The target is a bacterial cobyrinic acid a,c-diamide synthase, or possibly one domain of it: MNLLIEIRKRRAVTMVISLINQKGGVGKTTTAINLASCLSSSGQKTLLVDADPQGSATQWQATSENQEFNVMQLPLPDLHNQIKKHRHQFDHIVVDSPPALTQITQAIAAASDLAIIPLAPSSLDIFSSRETIQLVKDTRRNHRGLVAKLLVYRKIPGTRLAAEARDAINAYGLEVFDTEISQRIAYVEAIISGVSVLKYAPHSVAAEEIRSLCNEITGKRE

The starting design is a 64-residue minibinder: DEKVIERYFEFLYAAAEFILSYRLVKKKYNNGDEITKEELDRLLSNFQDMVEKLKKFIEEIKAS

A model of the two together, with the target as the first chain:
């Protein structure tokens, strides 16, 4: 009974996944691009919505010779309605939100099934994330299907996460991904090459991190 | 040094933004498409940002 319900849910329901944070430098656009690439594997159809007026993901796609997934620039106040229109065309929609908490950000959270909040594990970055986290928590009150999870972004690969930083992150009361994304040269090289890191360096640690995140999102327990 | 590594990646991402904006302009020029003022302004701004980030990276190396 439960397996059949889950199979029908996966086949019938487009998952809208947003990356939301008002602070730059936490790998939001890089993660959005590479997550969309991972979700596009196995014949699934993915849309990346570039809601940033600067359009970094849109520029990345424009230089790509071989599109891995569809990209649409939608820095518009009615983004929620636009996402609804596209839900039936795709298996997944990944939304790269603008860097400021605006009505666009609220519309993105309201349209999402999963909100991913990347943050660096420094005291300042953890504290500065509180407004974004509160926005998502407030949205969950009226959108009970919204799952919200924090994603640790390591600006320095291989550094140890202090117990105090872990405790401060957990004190926000949202689930935290087991996967962490680290700042890596491979992500930069992939962007410059006009491809995802999964195509550029499929056996790299960067690619493994993205696959781990993708598996955590799509699998029940990974 | 952690600060040196942060400055290095700030420079790398600024360079990537410049390269992407340059490729867009070059592609449009080669195709005979209109290059907008906004696209040229972004290219210049990205170049200036890349140079600034490079200077900060070099300064951080000297300070470490």
């Amino acid at each position: 009974m439960n397996l059949l319900i889950e199979i029908r849910k996966r086949r019938a329901v487009t998952m809208v996944i947003s990356l939301i944070n008002q602070k730059g430098g936490v790998g939001k656009t890089t993660t959005a691009i590479n997550l969309a690439s991972c979700l596009s594997s196995s014949g699934q159809k993915t849309l990346l919505v570039d809601a940033d007026p600067q359009g970094s993901a849109t520029q990345w796609q424009a230089t790509s010779e071989n599109q891995e997934f569809n990209v649409m620039q939608l820095p518009l106040p009615d983004l929620h309605n636009q996402i609804k229109k596209h839900r039936h065309q795709f298996d997944h929609i990944v939304v790269d939100s603008p860097p400021a908490l605006t009505q666009i950000t609220q519309a993105i959270a309201a349209a999402s099934d999963l909100a991913i909040i990347p943050l660096a594990p420094s005291s300042l970055d953890i504290f500065s994330s509180r407004e974004t986290i509160q926005l998502v928590k407030d949205t969950r009150r009226n959108h009970r299907g919204l799952v919200a999870k924090l994603l640790v972004y390591r600006k320095i690969p291989g550094t140890r996460l202090a117990a105090e930083a872990r405790d401060a992150i957990n004190a926000y009361g949202l689930e935290v991904f087991d996967t962490e994304i680290s700042q890596r040269i491979a992500y930069v090289e992939a962007i410059i090459s006009g491809v995802s890191v999964l195509k550029y360096a499929p056996h790299s640690v960067a690619a493994e991190e993205i696959r781990s995140l993708c598996n955590e999102i799509t699998g029940k327990r990974e | 040094d952690e600060k040196v590594i942060e400055r290095y990646f700030e420079f790398l991402y600024a360079a990537a933004e410049f390269i992407l904006s340059y490729r867009l302009v070059k592609k449009k020029y080669n195709n005979g498409d209109e290059i907008t003022k906004e696209e040229l302004d972004r290219l210049l701004s990205n170049f200036q940002d890349m140079v600034e980030k490079l200077k900060k990276f070099i300064e951080e190396i000297k300070a470490s």

The site on the target includes a hydrophobic helical stretch (Ile185, Val188, Ile191, Ile192), loops carrying Ile156, Pro157, Gln183 and Arg184, and a more polar region from Asp52 to Thr63. The binder lays its first helix across this surface, while its second helix reaches the target's Gln54 and Gln59. All structures and binding effects described here are computed, not measured. Each variant is built on and compared with the parent, the best design up to that point.

## Proline at position 2

How does p.Glu2Pro affect the favourability of binding? The prediction is essentially unchanged, so the parent stays. The binder's Glu2 rests against the target's Ile156, which proline only grazes. That contact seems to matter little, and proline is usually tolerated at the start of a helix.

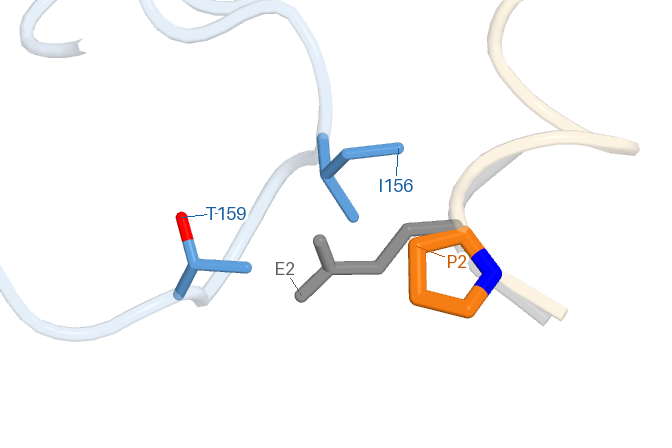
The p.Glu2Pro substitution near the target's Ile156 and Thr159, with the old side chain gray, the new one orange and target residues blue. Dashes in these pictures mark polar contacts in a single prediction; the text goes by what most predictions agree on, which may be fewer bonds.

## Methionine at position 27

Suppose someone says p.Lys27Met makes a better binder. Do the predictions agree? No, they put it about level with the parent, which is kept. The binder's Lys27 hydrogen-bonds to the backbone of the target's Ala62, whereas methionine merely brushes that residue. The bond may be worth little because water can take its place.

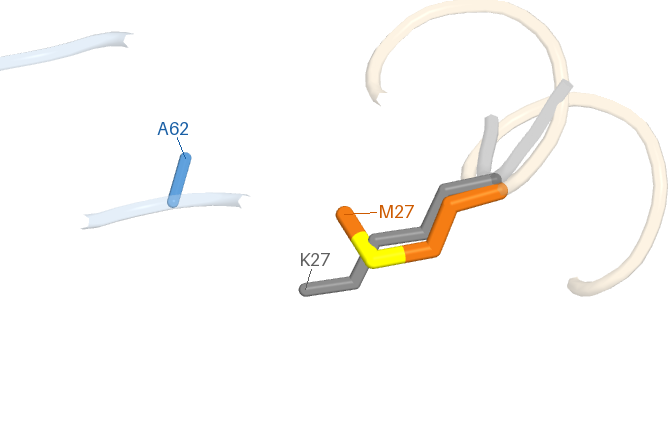
The p.Lys27Met substitution beside the target's Ala62.

## Phenylalanine at position 12

Is the p.Leu12Phe variant going to bind worse? Yes, it is predicted to, and it is dropped. The binder's Leu12 sits against the target's Val188. The variant cannot be placed reliably on the target, so its contacts are unknown, but a rigid ring may be too bulky here.

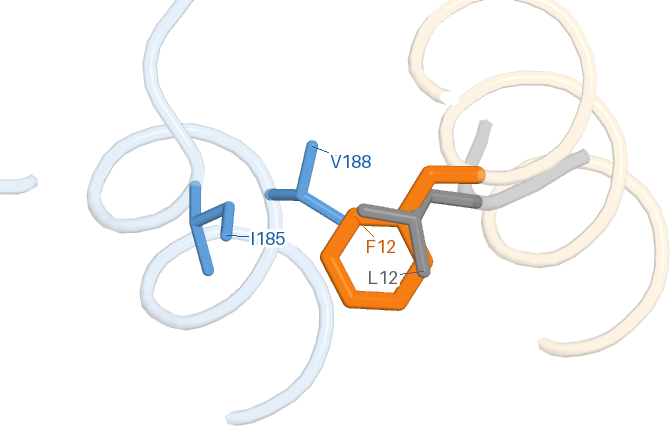
The p.Leu12Phe substitution with the target's Ile185 and Val188.

## Aspartate at position 9

Does p.Phe9Asp affect binding? It seems to: predicted binding weakens greatly, and the parent stays. The binder's Phe9 lies against the target's Gln183, Arg184 and Ile185, while the variant finds no dependable binding position. Although aspartate could in principle pair with arginine, this spot probably needs a broad nonpolar face.

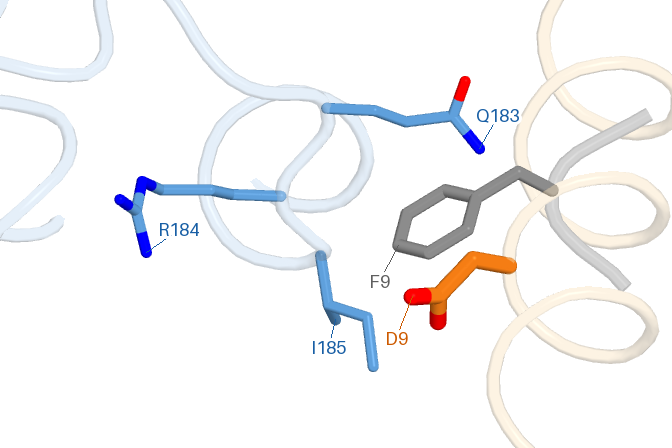
The p.Phe9Asp substitution with the target's Gln183, Arg184 and Ile185.

## Tyrosine at position 20

What does p.Leu20Tyr do to the favourability of binding? It goes down in the prediction, so leucine remains. The binder's Leu20 touches the target's Trp60 and Thr63. Tyrosine keeps Trp60, trades Thr63 for Ile191 and hydrogen-bonds to the Ile191 backbone, while the binder's Phe9 gains the target's Val188. These contacts do not explain the decline.

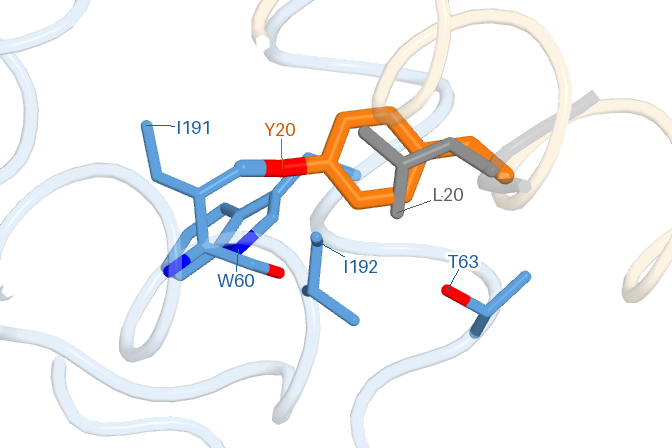
The p.Leu20Tyr substitution among the target's Trp60, Thr63, Ile191 and Ile192.

## Tyrosines at positions 2 and 9

Would it be fair to say that p.Glu2Tyr with p.Phe9Tyr improves on the parent? No, the pair is predicted to bind worse, and neither is kept. Both positions retain their contacts, with Tyr2 adding the target's Thr159 and Tyr9 its Pro157. Burying a hydroxyl at position 9 might be costly, but neither substitution can be blamed individually.

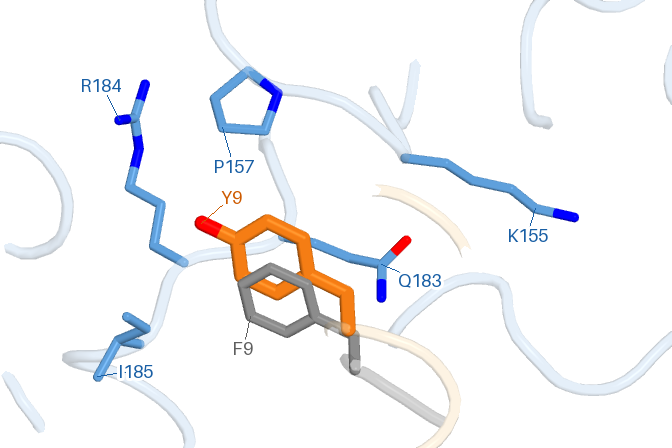
The p.Phe9Tyr substitution with the target's Lys155, Pro157, Gln183, Arg184 and Ile185.

## Glutamine at position 42

Will p.Arg42Gln weaken binding? No, the variant is expected to bind about equally, and the parent stands. On the second helix, Arg42 hydrogen-bonds to the side chain and backbone of the target's Gln54 and leans on Gln59. The shorter glutamine hardly reaches either, while the binder's Tyr13 gains the target's Ile191. Either that compensates or the arginine's bonds contribute little.

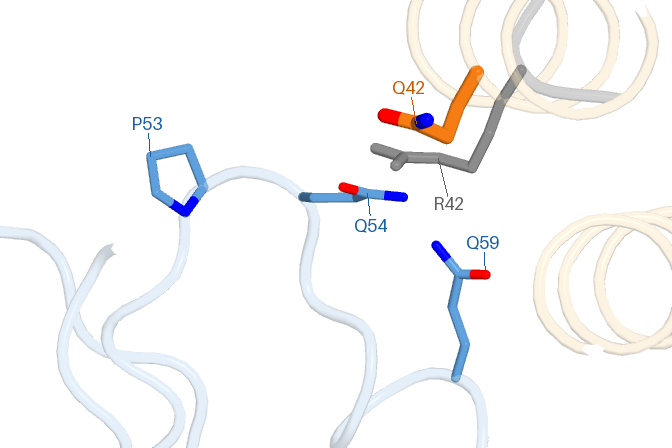
The p.Arg42Gln substitution near the target's Pro53, Gln54 and Gln59.

## Isoleucine at position 16, leucine at 62

Do p.Ala16Ile and p.Lys62Leu together make a difference? They seem to: predicted binding improves, and this variant becomes the parent. The binder's Ala16 touches only the target's Ile192, whereas isoleucine also reaches Val188, though the binder's Ile19 loses Ile192. Binder position 62 has no lasting target contact with either residue. Fuller hydrophobic packing at 16 is a plausible cause, but neither substitution is tested alone.

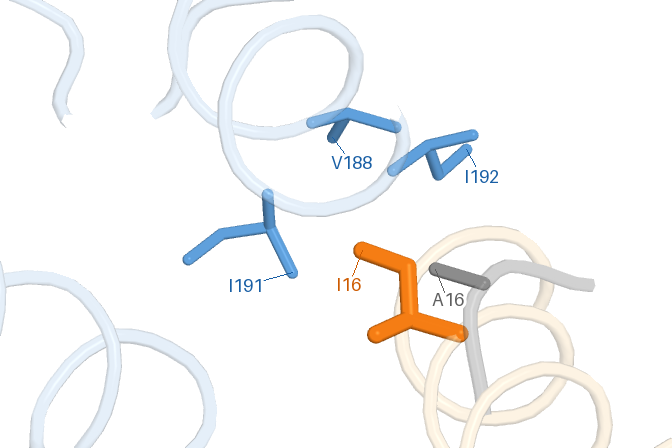
The p.Ala16Ile substitution with the target's Val188, Ile191 and Ile192.

## Arginine at position 13

How does the favourability of binding respond to p.Tyr13Arg? It is predicted to fall, so tyrosine stays. In this parent, Tyr13 nestles against the target's Val26 and Val188. Arginine instead touches Gly25 and hydrogen-bonds to Gln183, and the binder's Ile16 loses the target's Ile192. The polar bond apparently cannot repay the lost packing against two valines.

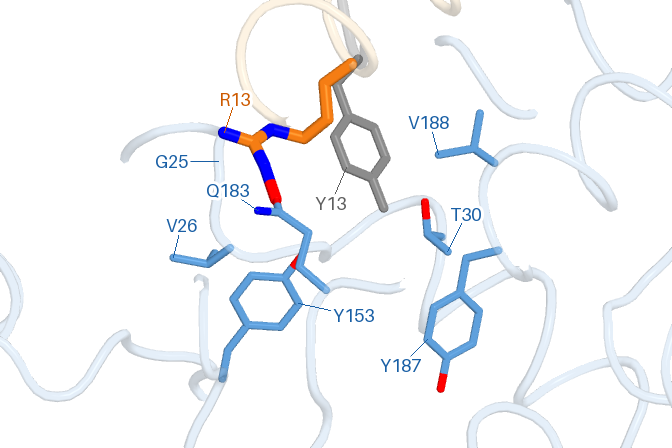
The p.Tyr13Arg substitution with target residues including Gly25, Val26, Gln183 and Val188.

## Leucine at position 27

Can p.Lys27Leu be called the better binder? No, it is modelled as about equal and is not carried forward. Leucine gives up the hydrogen bond to the target's Ala62 backbone and only skims Ala62 and Thr63. Meanwhile, the binder's Tyr13 exchanges packing against the target's Val188 for a hydrogen bond to Tyr153. As with methionine, the lysine's bond looks dispensable.

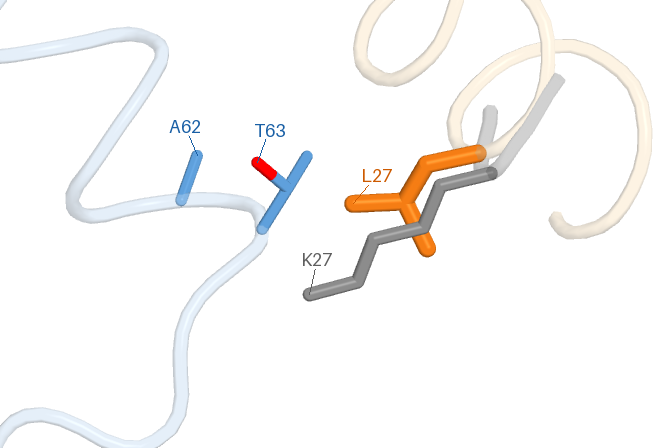
The p.Lys27Leu substitution beside the target's Ala62 and Thr63.

## Tryptophan at position 8, tyrosine at 12

Is a variant with p.Tyr8Trp and p.Leu12Tyr going to bind worse? Yes, far worse by prediction, and both are discarded. In the parent, Tyr8 scarcely meets the target's Ile185 and Leu12 contacts Val188. The variant yields no trustworthy arrangement on the target. Crowding at 12 would fit the phenylalanine result, although the tryptophan may also contribute.

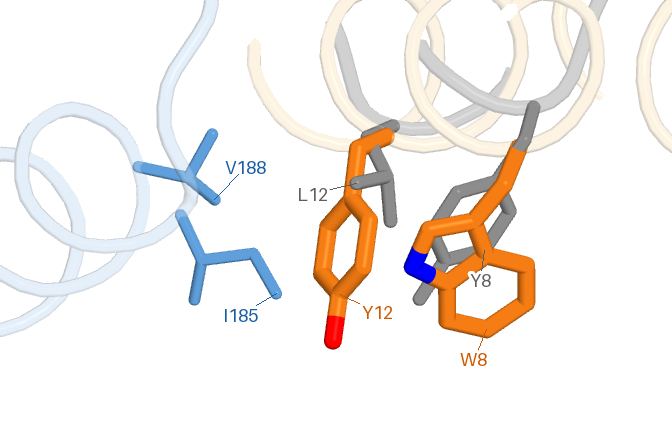
The p.Leu12Tyr and p.Tyr8Trp substitutions with the target's Ile185 and Val188.

## Histidine at position 9

Does p.Phe9His change how the binder binds? It seems to: computed binding is much weaker, so the parent is retained. Phenylalanine's fit against the target's Gln183, Arg184 and Ile185 gives way to an uncertain placement. Histidine is aromatic but smaller and more polar, suggesting that a ring alone is not enough.

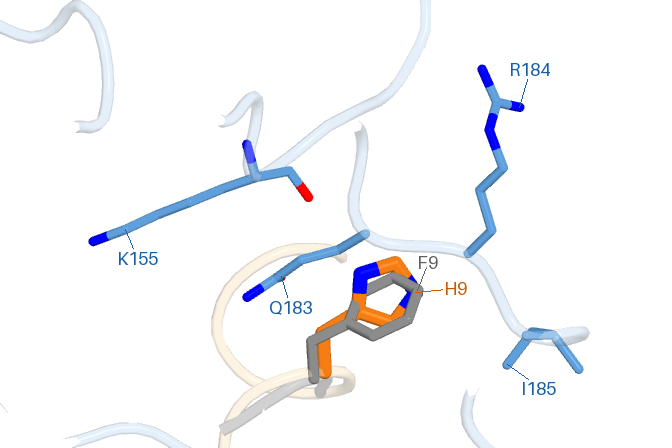
The p.Phe9His substitution with the target's Lys155, Gln183, Arg184 and Ile185.

## Proline at position 17

What happens to the favourability of binding with p.Glu17Pro? It rises in the prediction, making this the new parent. The binder's Glu17 hydrogen-bonds to the target's Ser56, while proline only brushes Ser56 and Gln59.

Contacts shift along the helix. The binder's Phe9 gains the target's Pro157, Tyr13 hydrogen-bonds to the Arg184 backbone, and Ile19 regains Ile192. In exchange, the binder's Glu6, Leu12 and Ile16 lose Lys155, Val188 and Ile192, respectively. Proline usually disrupts the middle of a helix, but here it may reseat the helix favourably, or help by removing a partly buried charge.

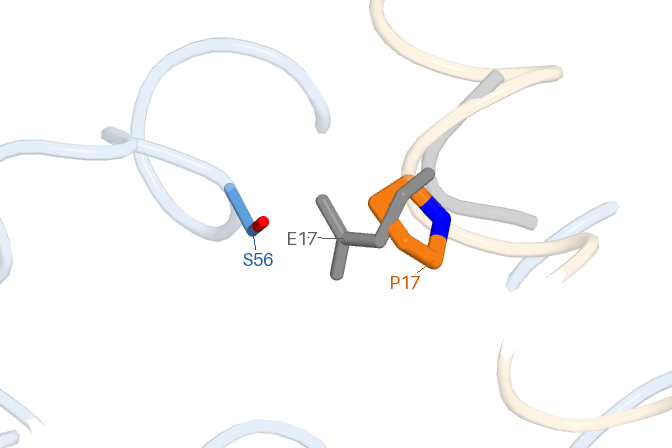
The p.Glu17Pro substitution beside the target's Ser56.

## Methionine at position 16

Would the claim that p.Ile16Met beats the parent hold up? No, it is predicted to bind worse, and isoleucine stays. Both side chains contact the target's Val188 and Ile191. Elsewhere, the binder's Leu20 gains Ile191 and Arg42 loses a hydrogen bond to the target's Pro53 backbone. The contacts offer no clear explanation, though flexible methionine may pay more to be held still.

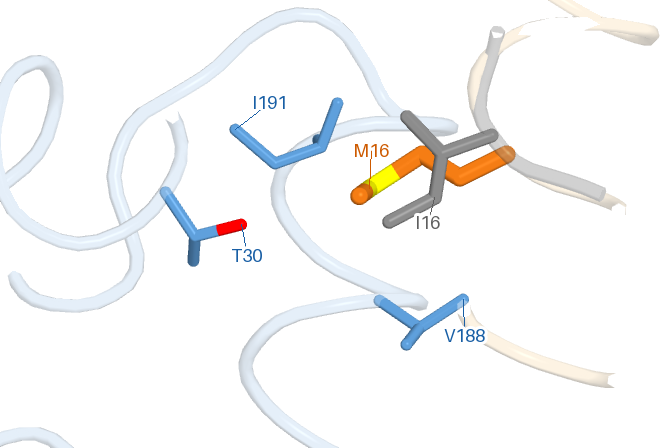
The p.Ile16Met substitution with the target's Thr30, Val188 and Ile191.

## Asparagine at position 23

Will the p.Arg23Asn variant bind worse? No, about equally according to the prediction, so the parent remains. The binder's Arg23 lies against the target's Thr63 and Ile192 and hydrogen-bonds to the Ile192 backbone. Asparagine keeps only Thr63, and the binder's Arg42 loses its bond to the target's Pro53. Neither hydrogen bond appears essential.

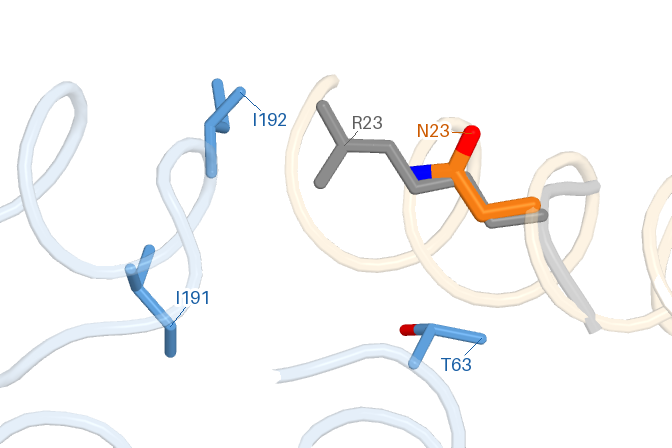
The p.Arg23Asn substitution with the target's Thr63, Ile191 and Ile192.

## Threonine at position 9

Does p.Phe9Thr have any effect on binding? It seems to: modelled binding weakens sharply, and phenylalanine is kept. Phe9 spans the target's Pro157, Gln183, Arg184 and Ile185, but threonine reaches only Gln183. The binder's Leu12 picks up the target's Ile185 and Val188, while Leu24 loses Gln59. A small polar side chain probably leaves too much of this surface uncovered.

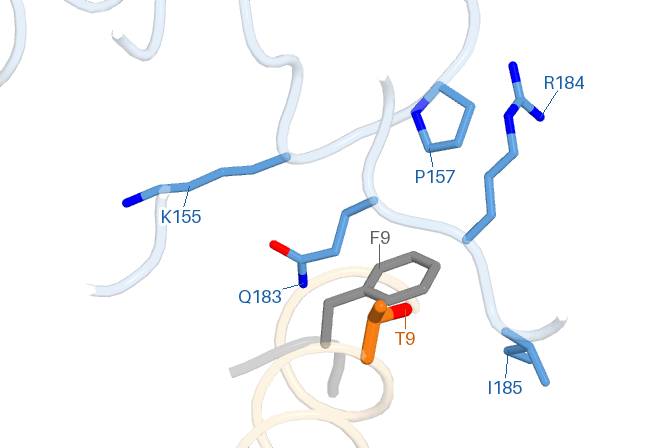
The p.Phe9Thr substitution with the target's Lys155, Pro157, Gln183, Arg184 and Ile185.

## Tyrosine at position 24

How is the favourability of binding affected by p.Leu24Tyr? It is predicted to go up, and the variant becomes the parent. The binder's Leu24 touches the target's Gln59, and tyrosine extends to Ala62 as well. The binder's Arg42 also swaps its bond to the target's Pro53 backbone for a salt bridge with Asp52. A broad ring with a polar tip may suit this partly polar surface, and the salt bridge could help too.

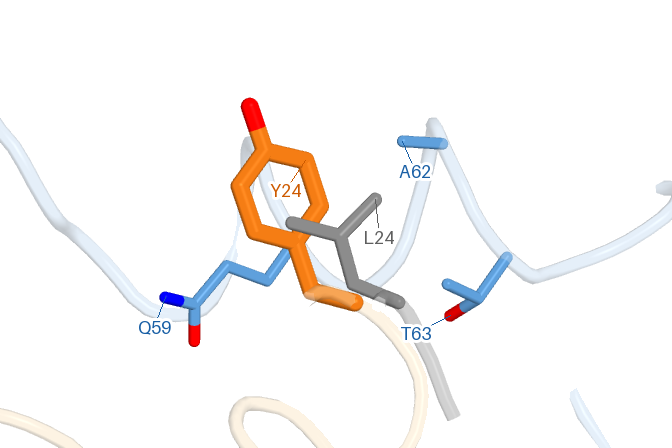
The p.Leu24Tyr substitution with the target's Gln59, Ala62 and Thr63.

## Valine at position 19

Is it fair to call p.Ile19Val an improvement? No, predicted binding is about the same, so the parent stays. The binder's Ile19 rests on the target's Ile192, which the shorter valine hardly reaches. This contact seems to be a minor one.

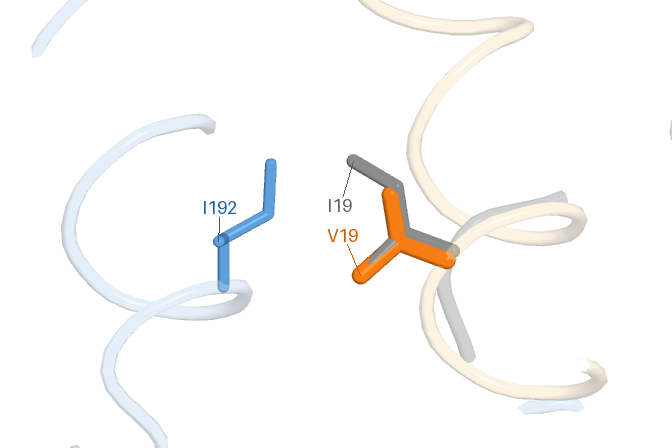
The p.Ile19Val substitution beside the target's Ile192.

## The resulting design

The best design overall carries p.Ala16Ile, p.Glu17Pro, p.Leu24Tyr and p.Lys62Leu. It is predicted to bind far better than the starting design, with a confidently modelled interface.

Its sequence is: DEKVIERYFEFLYAAIPFILSYRYVKKKYNNGDEITKEELDRLLSNFQDMVEKLKKFIEEILAS

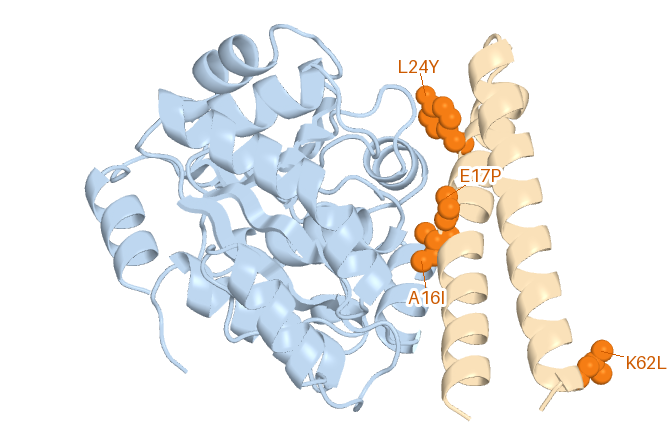
The whole final complex, with the target pale blue, the binder pale orange and side chains that differ from the start shown as orange spheres.

## What this target wants from a binder

The predictions favour a hydrophobic face along the binder's first helix. Position 9 looks the most demanding, preferring phenylalanine against the target's Pro157, Gln183, Arg184 and Ile185. Tyr13 covers the target's Val26 and Val188 and hydrogen-bonds to the Arg184 backbone. Position 16 suits a branched hydrophobic side chain against Val26, Val188 and Ile191, and leucine is preferred to aromatics at 12 and to tyrosine at 20, beside the target's Trp60. Proline is favoured at 17, where it finally rests on the target's Val26, and tyrosine at 24, over Gln59 and Ala62.

Binder positions 2, 19, 23, 27 and 42 tolerate some single substitutions with little predicted effect, even when hydrogen bonds are lost. The predictions argue against small or polar residues at 9, aromatic rings at 12, arginine at 13, methionine at 16 and tyrosine at 20. On this surface, a good fit of nonpolar side chains appears to matter more than an extra hydrogen bond.